How a nanobody met the sulfur carrier subunit of molybdopterin synthase, one mutation at a time

Our target was the bacterial molybdopterin synthase sulfur carrier subunit, a small protein that supplies sulfur for building the molybdenum cofactor. The chain we modelled read: MAVAIAVRVRLFARLREVAGTETEALRVPPGSTLAEVYDTLCGKHPALPHRESVRSALNQEFADWSATVAEGDEVAFIPPVSGGLRCATT
The binder was a nanobody of 114 residues, and it began as: QVQLQESGGGLVQAGGSLRLSCAASGSTSGLILYGWYRQAPGKQREFVAISIDDTTFYAGSVKGRFTISRDNAKNTVYLQMNSLEPEDTAVYYCNVASDDEQYWGQGTQVTVSA

The predicted pose of the binder on its target:
């Protein structure tokens, strides 16, 4: 049977404060994307902001939300430099 | 209020190096994030490097060639750019932020000739 992979998530600044931790170990399905990792984290910490206002990194390199994670990867989420989006598309 | 003074840009040959500096003054005690961004003509502004806490992050295209650092006593952030390529040509912007506000430099041109 396929076994979930382990990734280590690092949270910075406002995200760290909202989640109450600077690091968190997550187990996610093989082939999960950074977006899916963040969505899993949001299930554990509902006060986290929407992905649109967050930057994602994989092993200390900025990465697109569609990038896939592997066993043992370090994932980081960094809040925006300031201000929210003003998009009214919804 | 925070004011930013950028310096260090210019024209350099491919393979060369430049060091950008950005000095922050004013109400700097709340700043938590220091970064460099760039924008080439016709492209979106992109992250180059950021420093938050004691951790740094880089765009994949510059990792290994660029180094962000800061001198907290001078409230100054640096970007050491080595092995420059023509693709690095852009206006480089310093950005600093607190929880509530961010501040941008006016930008400095970096031009890398073949």
């Amino acid at each position: 049977m396929a076994v979930a992979i382990a990734v280590r998530v690092r949270l910075f600044a406002r995200l760290r404060e909202v989640a109450g931790t600077e690091t968190e170990a997550l187990r996610v399905p093989p082939g999960s994307t950074l977006a899916e990792v963040y969505d899993t984290l949001c299930g554990k910490h509902p006060a986290l902001p929407h992905r649109e206002s967050v930057r994602s990194a994989l092993n200390q390199e900025f990465a697109d939300w569609s990038a896939t994670v592997a066993e043992g990867d370090e994932v980081a989420f960094i809040p925006p430099v300031s201000g929210g989006l003003r998009c009214a598309t919804t | 209020q925070v004011q930013l003074q950028e310096s260090g840009g210019g024209l350099v040959q491919a393979g060369g190096s430049l060091r950008l500096s950005c000095a922050a003054s004013g109400s700097t005690s709340g700043l938590i994030l220091y970064g460099w961004y760039r924008q080439a003509p016709g492209k979106q502004r992109e992250f180059v490097a950021i420093s938050i806490d004691d951790t740094t992050f880089y765009a994949g295209s510059v990792k290994g060639r660029f180094t962000i650092s800061r001198d907290n006593a001078k409230n100054t952030v640096y970007l050491q750019m080595n092995s420059l390529e023509p693709e690095d040509t852009a206006v480089y912007y310093c950005n600093v932020a607190s929880d509530d506000e961010q501040y941008w430099g006016q930008g400095t041109q970096v031009t890398v000739s073949a």

Both chains are numbered straight through from their first residue, so the nanobody numbers follow no antibody scheme.

Now the site. On the target, Phe12, Ala57, Ala76 and Ile78 made a greasy patch on the strands, with Phe62 beside it on a loop. Around it sat positive charges, Arg10, Arg14, Arg16 and Arg55, and a loop at Val81 and Ser82 lay to one side. The nanobody covered the patch mainly with its second CDR, where Ile50, Ile52 and Phe57 pointed at the grease and Asp53 paired with Arg16. CDR3 lay near Val81.

Everything here was computed, not measured: a structure prediction model judged each interface, and no assay was run. Each mutant was compared with the best design so far, which I'll call the parent sequence.

1. We began with I50W, in CDR2. In the parent sequence, Ile50 packed against the target's Phe62 and Ile78. So here's the deal with the I50W mutant: it was predicted to bind the target worse, and the parent sequence stayed. The model could not place Trp50 with confidence, so there were no new contacts to read. Trp is much bulkier than Ile, and my inference is that it did not fit the same space.

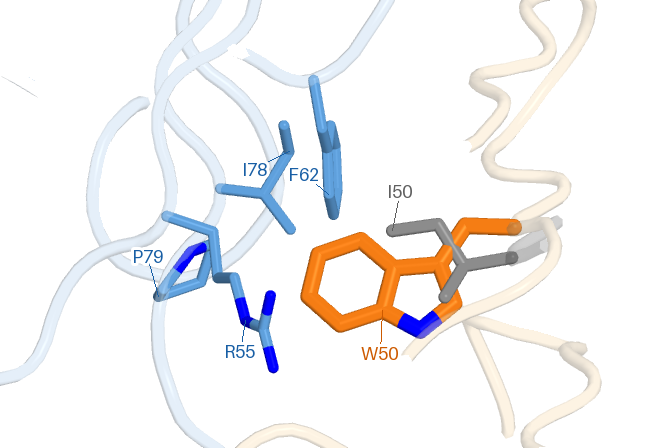
I50W in close-up, with the old side chain in gray, the new one in orange, and the target's Arg55, Phe62, Ile78 and Pro79 in blue. These views use one predicted model apiece and draw its polar contacts as dashes; a bond that most other predictions lack is treated as absent in the text.

2. Next came a double mutant, I52D/F57M. Ile52 had rested on the target's Phe12, while Phe57 had touched Phe12, Ala57, Gln60, Phe62, Ala76 and Ile78. Change: I52D/F57M. Predicted effect on the binder's hold on the target: looser. The parent sequence was kept. Neither new side chain was placed reliably. A charged Asp facing Phe12 probably hurt, but the two mutations came together, so the blame can't be divided.

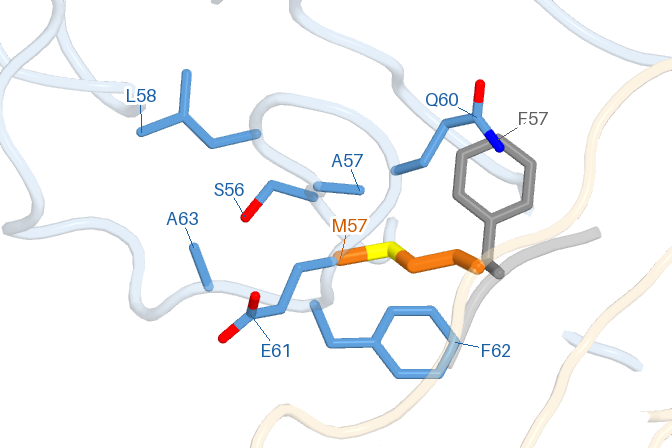
F57M, with the mutant laid onto the parent's pose, near the target's Ala57, Gln60, Glu61 and Phe62.

3. Then we moved to CDR3 with E101F. Glu101 had only grazed the target's Val81 and Ser82. Following E101F, the binder was predicted to bind the target about as strongly as before, and the parent sequence stayed. Phe101 made just a light contact with Val81. The likely reason is simple: little was touching there before, and little was touching after.

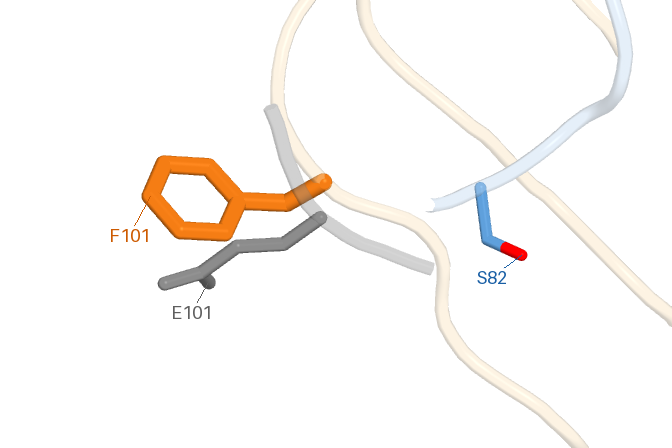
E101F beside the target's Ser82.

4. The fourth mutant was F57L/Y58N, back in CDR2. Phe57 was the residue spread over the greasy patch, and its neighbor Tyr58 shared backbone-to-backbone hydrogen bonding with the target's Phe62. The model suggested that F57L/Y58N left affinity for the target lower than before, so we did not carry it forward. Neither replacement had a dependable position. Leu is greasy but smaller than Phe and not aromatic, which may have cost some coverage; the share owed to Y58N is unknown.

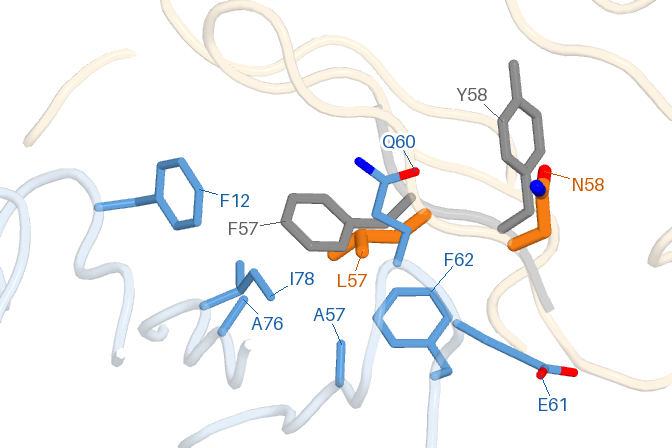
F57L/Y58N with the target's Phe12, Ala57, Gln60, Phe62, Ala76 and Ile78.

5. I52Q tested the Phe12 contact by itself. Ile52 packed there and did nothing else of note. The I52Q mutant was predicted to lose affinity for the target, and the parent sequence remained. Gln52 was not confidently positioned. Gln is polar, and a polar side chain is a poor partner for a Phe ring, which is my best guess at the reason.

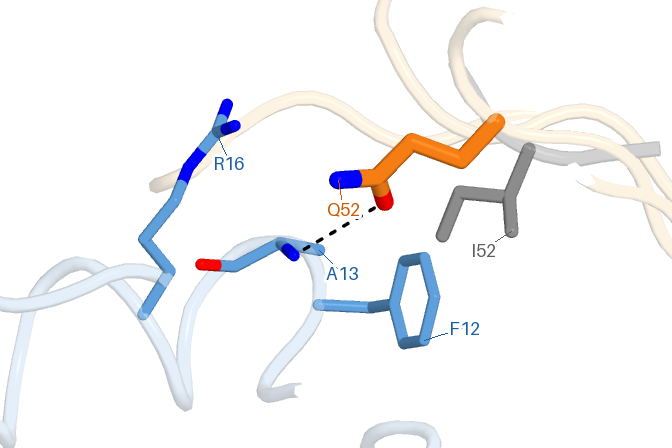
I52Q near the target's Phe12, Ala13 and Arg16.

6. The next pair was F57W/N95R. Phe57 had its broad contact with the patch; Asn95, in CDR3, had no steady contact with the target. So here's the deal with the F57W/N95R mutant: it was predicted to bind the target far worse, and we dropped it. The model settled on no trustworthy placement for either residue. Trp is aromatic like Phe but larger, so crowding is plausible. A new positive charge at 95 may have mattered too, and this mutant can't separate them.

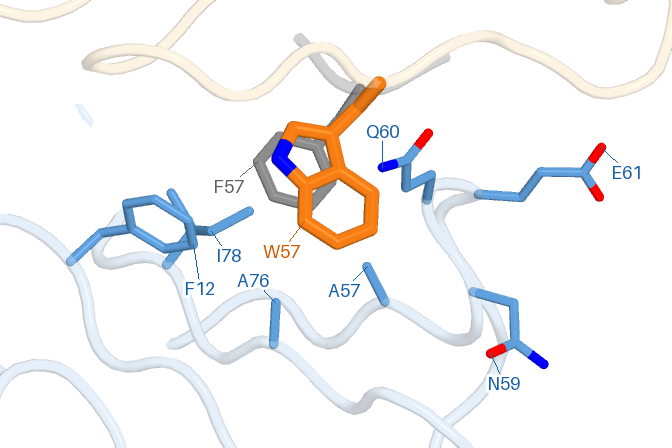
F57W with the target's Phe12, Ala57, Gln60, Ala76 and Ile78.

7. F57R/N95V changed the same two positions, so the old contacts were those I just described. Change: F57R/N95V. Predicted effect on the binder's hold on the target: looser. The parent sequence held its place. Again, neither new residue could be located with confidence. Putting a charged Arg against a greasy patch is the probable problem, though N95V came along with it.

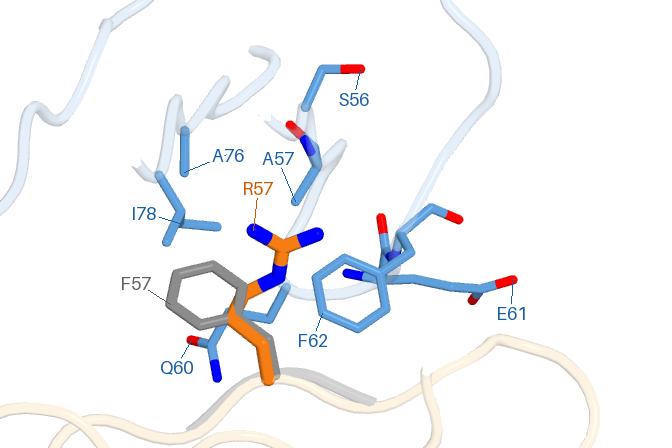
F57R, with the mutant laid onto the parent's pose, near the target's Ala57, Gln60, Phe62, Ala76 and Ile78.

8. D53N was a small change on paper. Asp53 had formed a salt bridge with the target's Arg16. Following D53N, the binder was predicted to bind the target more weakly, and the parent sequence stayed. Asn53 had no clear pose. Asn is as short as Asp but carries no charge, so it probably gave up the salt bridge without reaching anything to replace it.

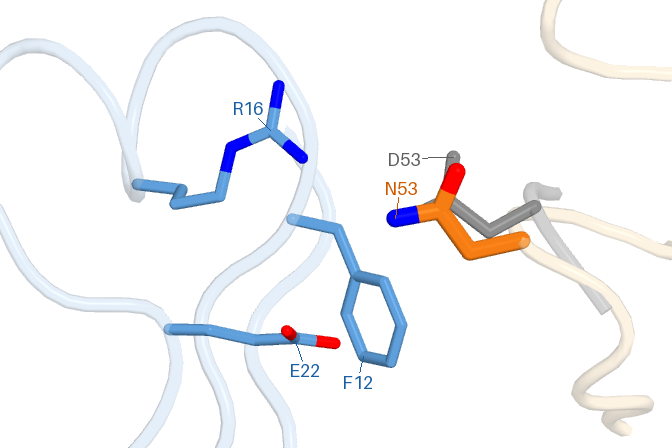
D53N near the target's Phe12, Arg16 and Glu22.

9. N95H/D100E took us back to CDR3. Asn95 had no lasting contact, and Asp100 only skimmed the target's Arg14 and Ser82. The model suggested that N95H/D100E left affinity for the target about where it was, so the parent sequence was kept. His95 now brushed Val81, while Glu100 had no steady partner. One faint contact seems to have been swapped for another.

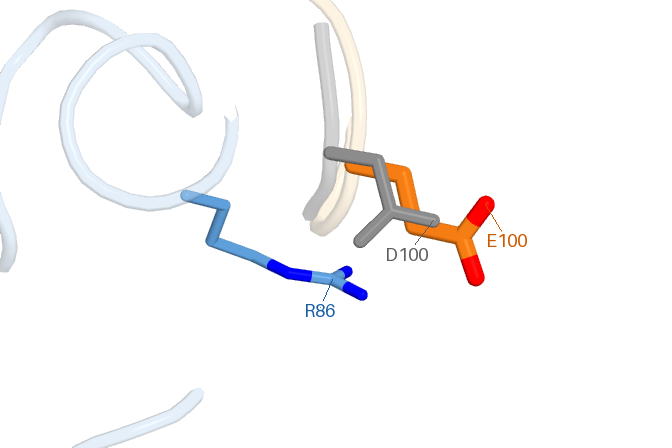
D100E beside the target's Arg86.

10. A97I/D100K stayed in the same loop. Ala97 packed on the target's Val81, and Asp100 had those slight contacts with Arg14 and Ser82. The A97I/D100K mutant was predicted to keep roughly the affinity of the parent sequence, which we left unchanged. Ile97 still packed on Val81, and Lys100 grazed it. The binder's Asp99 also no longer sat near the target's Glu17, a like charge. The main greasy contact survived, which fits a flat result.

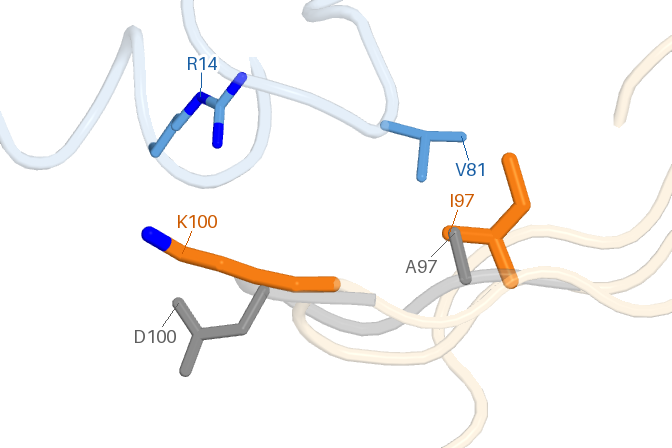
A97I/D100K with the target's Arg14 and Val81.

11. With D53Q we returned to the residue that bridged to Arg16. So here's the deal with the D53Q mutant: it was predicted to bind the target about the same, and the parent sequence stayed. Gln53 hydrogen-bonded to Arg16 and to the backbone of the target's Ala13, and it packed on Phe12. Gln lacks the charge but is longer than Asp or Asn, so these contacts may have made up for the lost salt bridge.

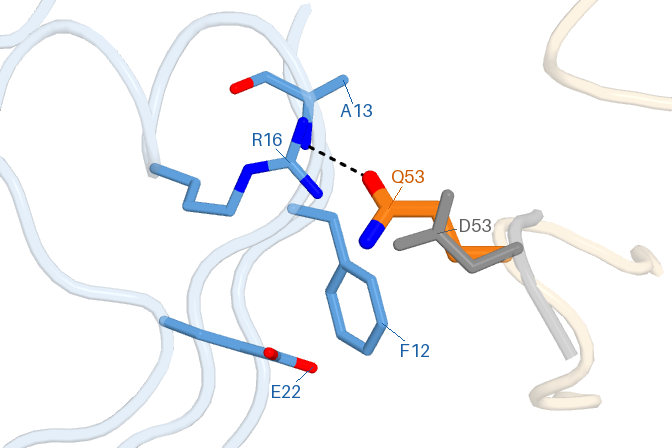
D53Q near the target's Phe12, Ala13, Arg16 and Glu22.

12. L33I was our first mutation in CDR1. Leu33 made only a glancing contact with the target's Val81. Change: L33I. Predicted effect on the binder's hold on the target: neither noticeably tighter nor looser. We kept the parent sequence. Ile33 lightly touched Pro79 instead, and the binder's Phe47 lost its packing on Arg55. Leu and Ile are both greasy and similar in size, so a small effect is no surprise.

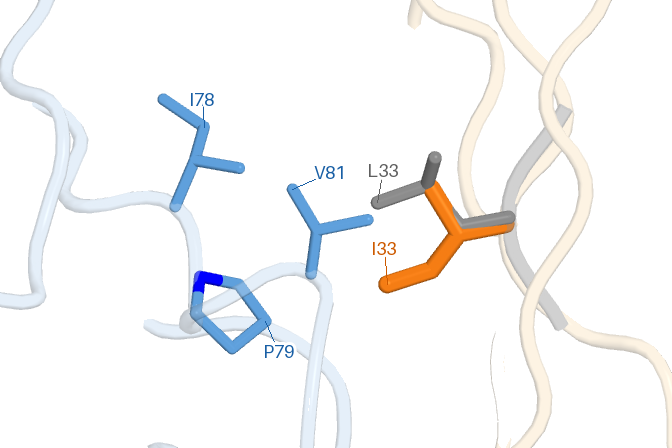
L33I with the target's Ile78, Pro79 and Val81.

13. L33R put something very different at that spot, again replacing the Leu that just brushed Val81. Following L33R, the binder was predicted to bind the target more strongly, and this mutant became the new parent sequence. Arg33 hydrogen-bonded to the backbone of the target's Pro79, although Ala97 lost its packing on Val81. Leu's side chain cannot make a hydrogen bond, so that new bond is the likely source of the gain.

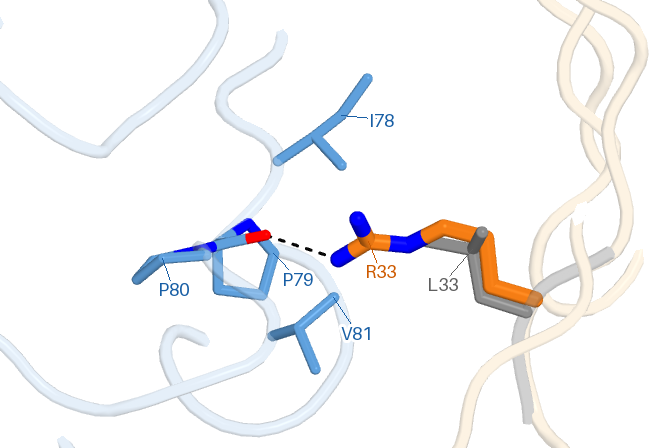
L33R with the target's Ile78, Pro79, Pro80 and Val81.

14. On that new parent we tried Y58W/D99I. Tyr58 shared backbone hydrogen bonds with the target's Gln60 and Phe62, and Asp99 sat close to the like-charged Glu17. The model suggested that Y58W/D99I left affinity for the target about where it was, so the parent sequence stayed. Trp58 kept the backbone bonds. Ile99 packed on Ala13, Arg14 and Glu17, but the binder's Lys63 lost its hydrogen bond to the backbone of Asn59. Those changes may have offset each other.

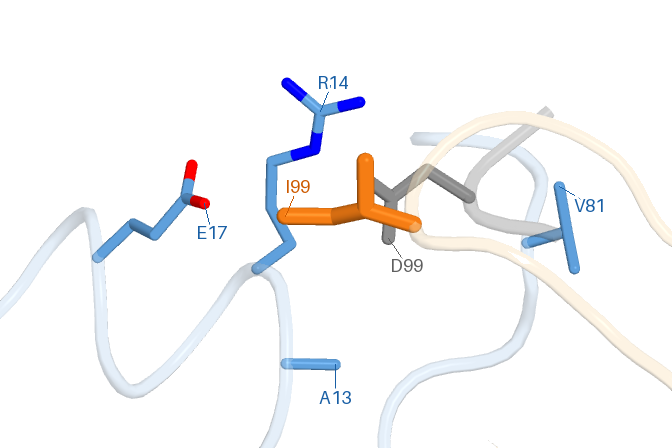
D99I near the target's Ala13, Arg14, Glu17 and Val81.

15. Q102E was a single mutation in CDR3, where Gln102 packed on the target's Val81. The Q102E mutant was predicted to keep about the affinity of the parent sequence, which did not change. Glu102 still packed on Val81, and the binder's Asp53 picked up packing on Phe12. With the local contact preserved, a level result seems reasonable.

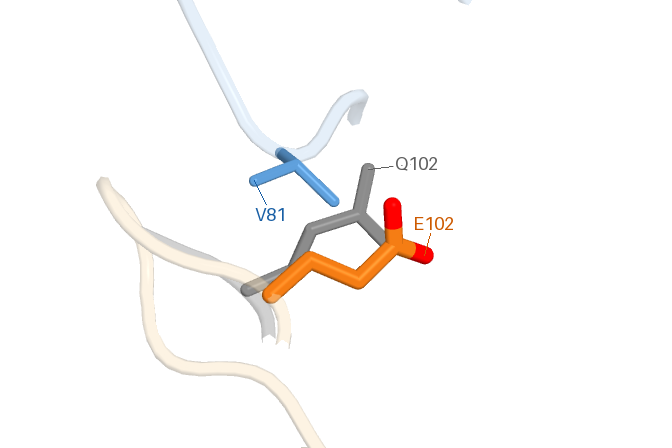
Q102E beside the target's Val81.

16. I50F/F57Y altered two of the greasy CDR2 residues. Ile50 packed on the target's Phe62, and Phe57 still covered the patch from Phe12 to Ile78. So here's the deal with the I50F/F57Y mutant: it was predicted to bind the target far worse, and the parent sequence stayed. Neither aromatic ring had a confident position. Phe is bulkier than Ile, and Tyr adds a polar group to Phe; either could have hurt, and the pair doesn't tell us which.

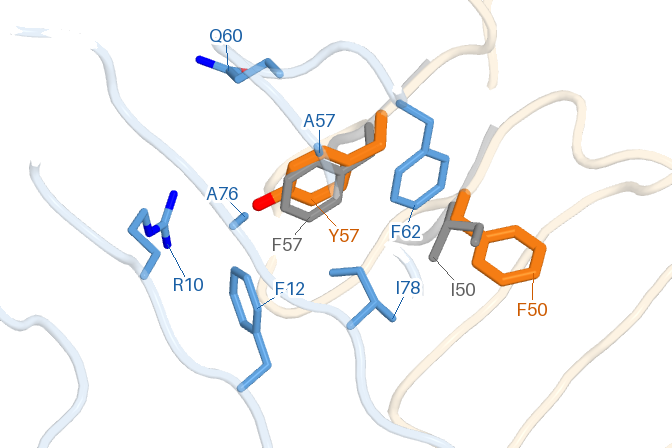
I50F/F57Y with the target's Phe12, Ala57, Gln60, Phe62, Ala76 and Ile78.

17. D53E/T55G came next. Asp53 had its salt bridge with the target's Arg16; Thr55 hydrogen-bonded to Arg10 and packed on Arg10, Phe12 and Gln60. Change: D53E/T55G. Predicted effect on the binder's hold on the target: much tighter. This became the new parent sequence. Glu53 kept the salt bridge and added packing on Ala13 and a hydrogen bond to its backbone. Gly55 scarcely met the target, but Asp54 now bridged to Arg10, and Thr56 gained a hydrogen bond to Gln60. Glu is longer than Asp with the same charge, which may explain its extra contacts. The two mutations were never separated.

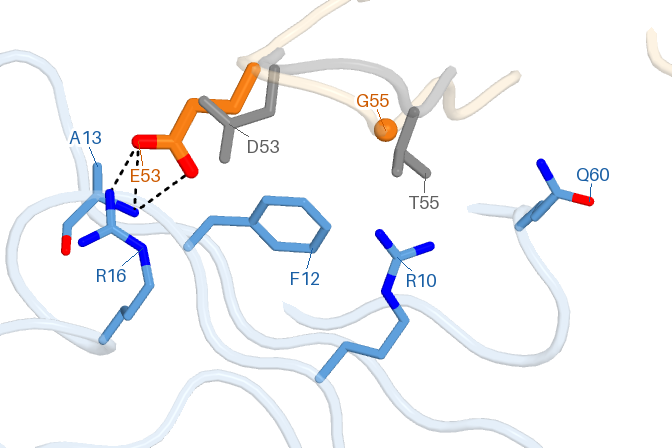
D53E/T55G near the target's Arg10, Phe12, Ala13, Arg16 and Gln60.

18. The next mutant was R33E/D54N. Arg33 had bonded to the backbone of the target's Pro79 and packed on Val81, and Asp54 had bridged to Arg10. Following R33E/D54N, the binder was predicted to bind the target more strongly, and the mutant was carried forward. Glu33 formed a salt bridge with Arg55, and Asn54 kept a hydrogen bond to Arg10. The backbones of Ser98 and Glu101 also hydrogen-bonded to Ser82. Opposite charges at Glu33 and Arg55 probably helped, but the share of each mutation is open.

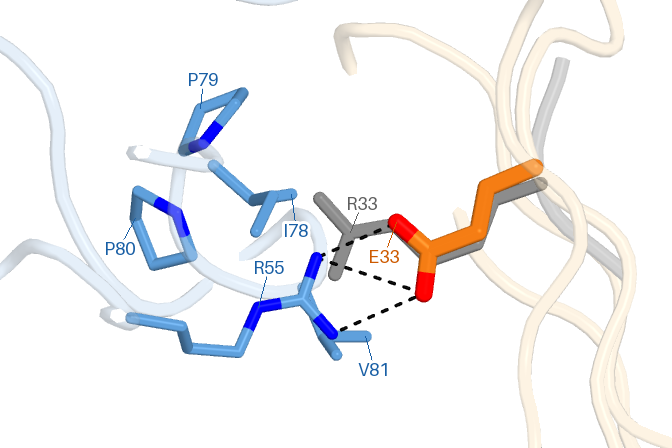
R33E with the target's Arg55, Ile78, Pro79, Pro80 and Val81.

That last mutant was the best of the series, predicted to bind far better than the starting design, from which it differed by L33E, D53E, D54N and T55G: QVQLQESGGGLVQAGGSLRLSCAASGSTSGLIEYGWYRQAPGKQREFVAISIENGTFYAGSVKGRFTISRDNAKNTVYLQMNSLEPEDTAVYYCNVASDDEQYWGQGTQVTVSA

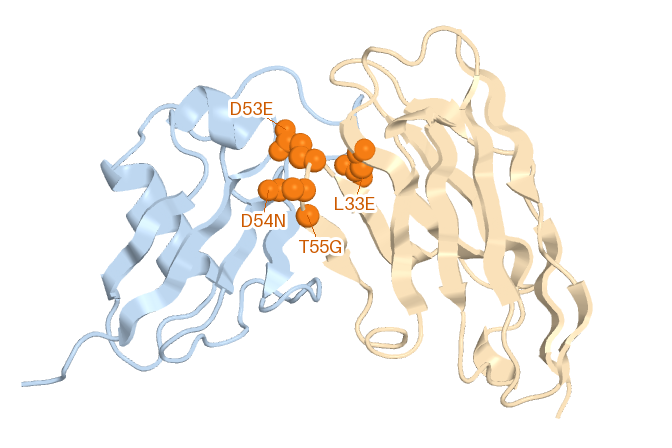
The whole final complex, with the target in pale blue, the binder in pale orange, and the side chains that differ from the start as orange spheres.

So what did this target want from a binder, as far as the predictions go? First, grease in the middle. They favored Phe at 57, over the patch from Phe12 to Ile78; all five replacements tried there came out worse, though always alongside another mutation. They favored Ile at 52, against Phe12, and advised against polar or charged side chains there. They also favored Ile at 50, against Phe62, where Trp alone did worse and Phe did worse in a pair.

Second, acids and hydrogen bonders toward the rim of arginines. At 53, the predictions favored a side chain long enough to reach both Arg16 and Ala13: Glu appeared in the strongest designs, Gln held level, and short, uncharged Asn lost ground. At 33, Arg improved on Leu, and Glu facing Arg55 did better still, though D54N arrived with it. Asn54 facing Arg10 and Gly55 belonged to the best design, but neither was tested alone.

Third, CDR3 was forgiving. Changes at 97, 99, 100, 101 and 102 left the prediction about level, so those positions look like places to vary for other reasons. What to avoid, then, is bulk at 50, polarity at 52, and any casual replacement of Phe57.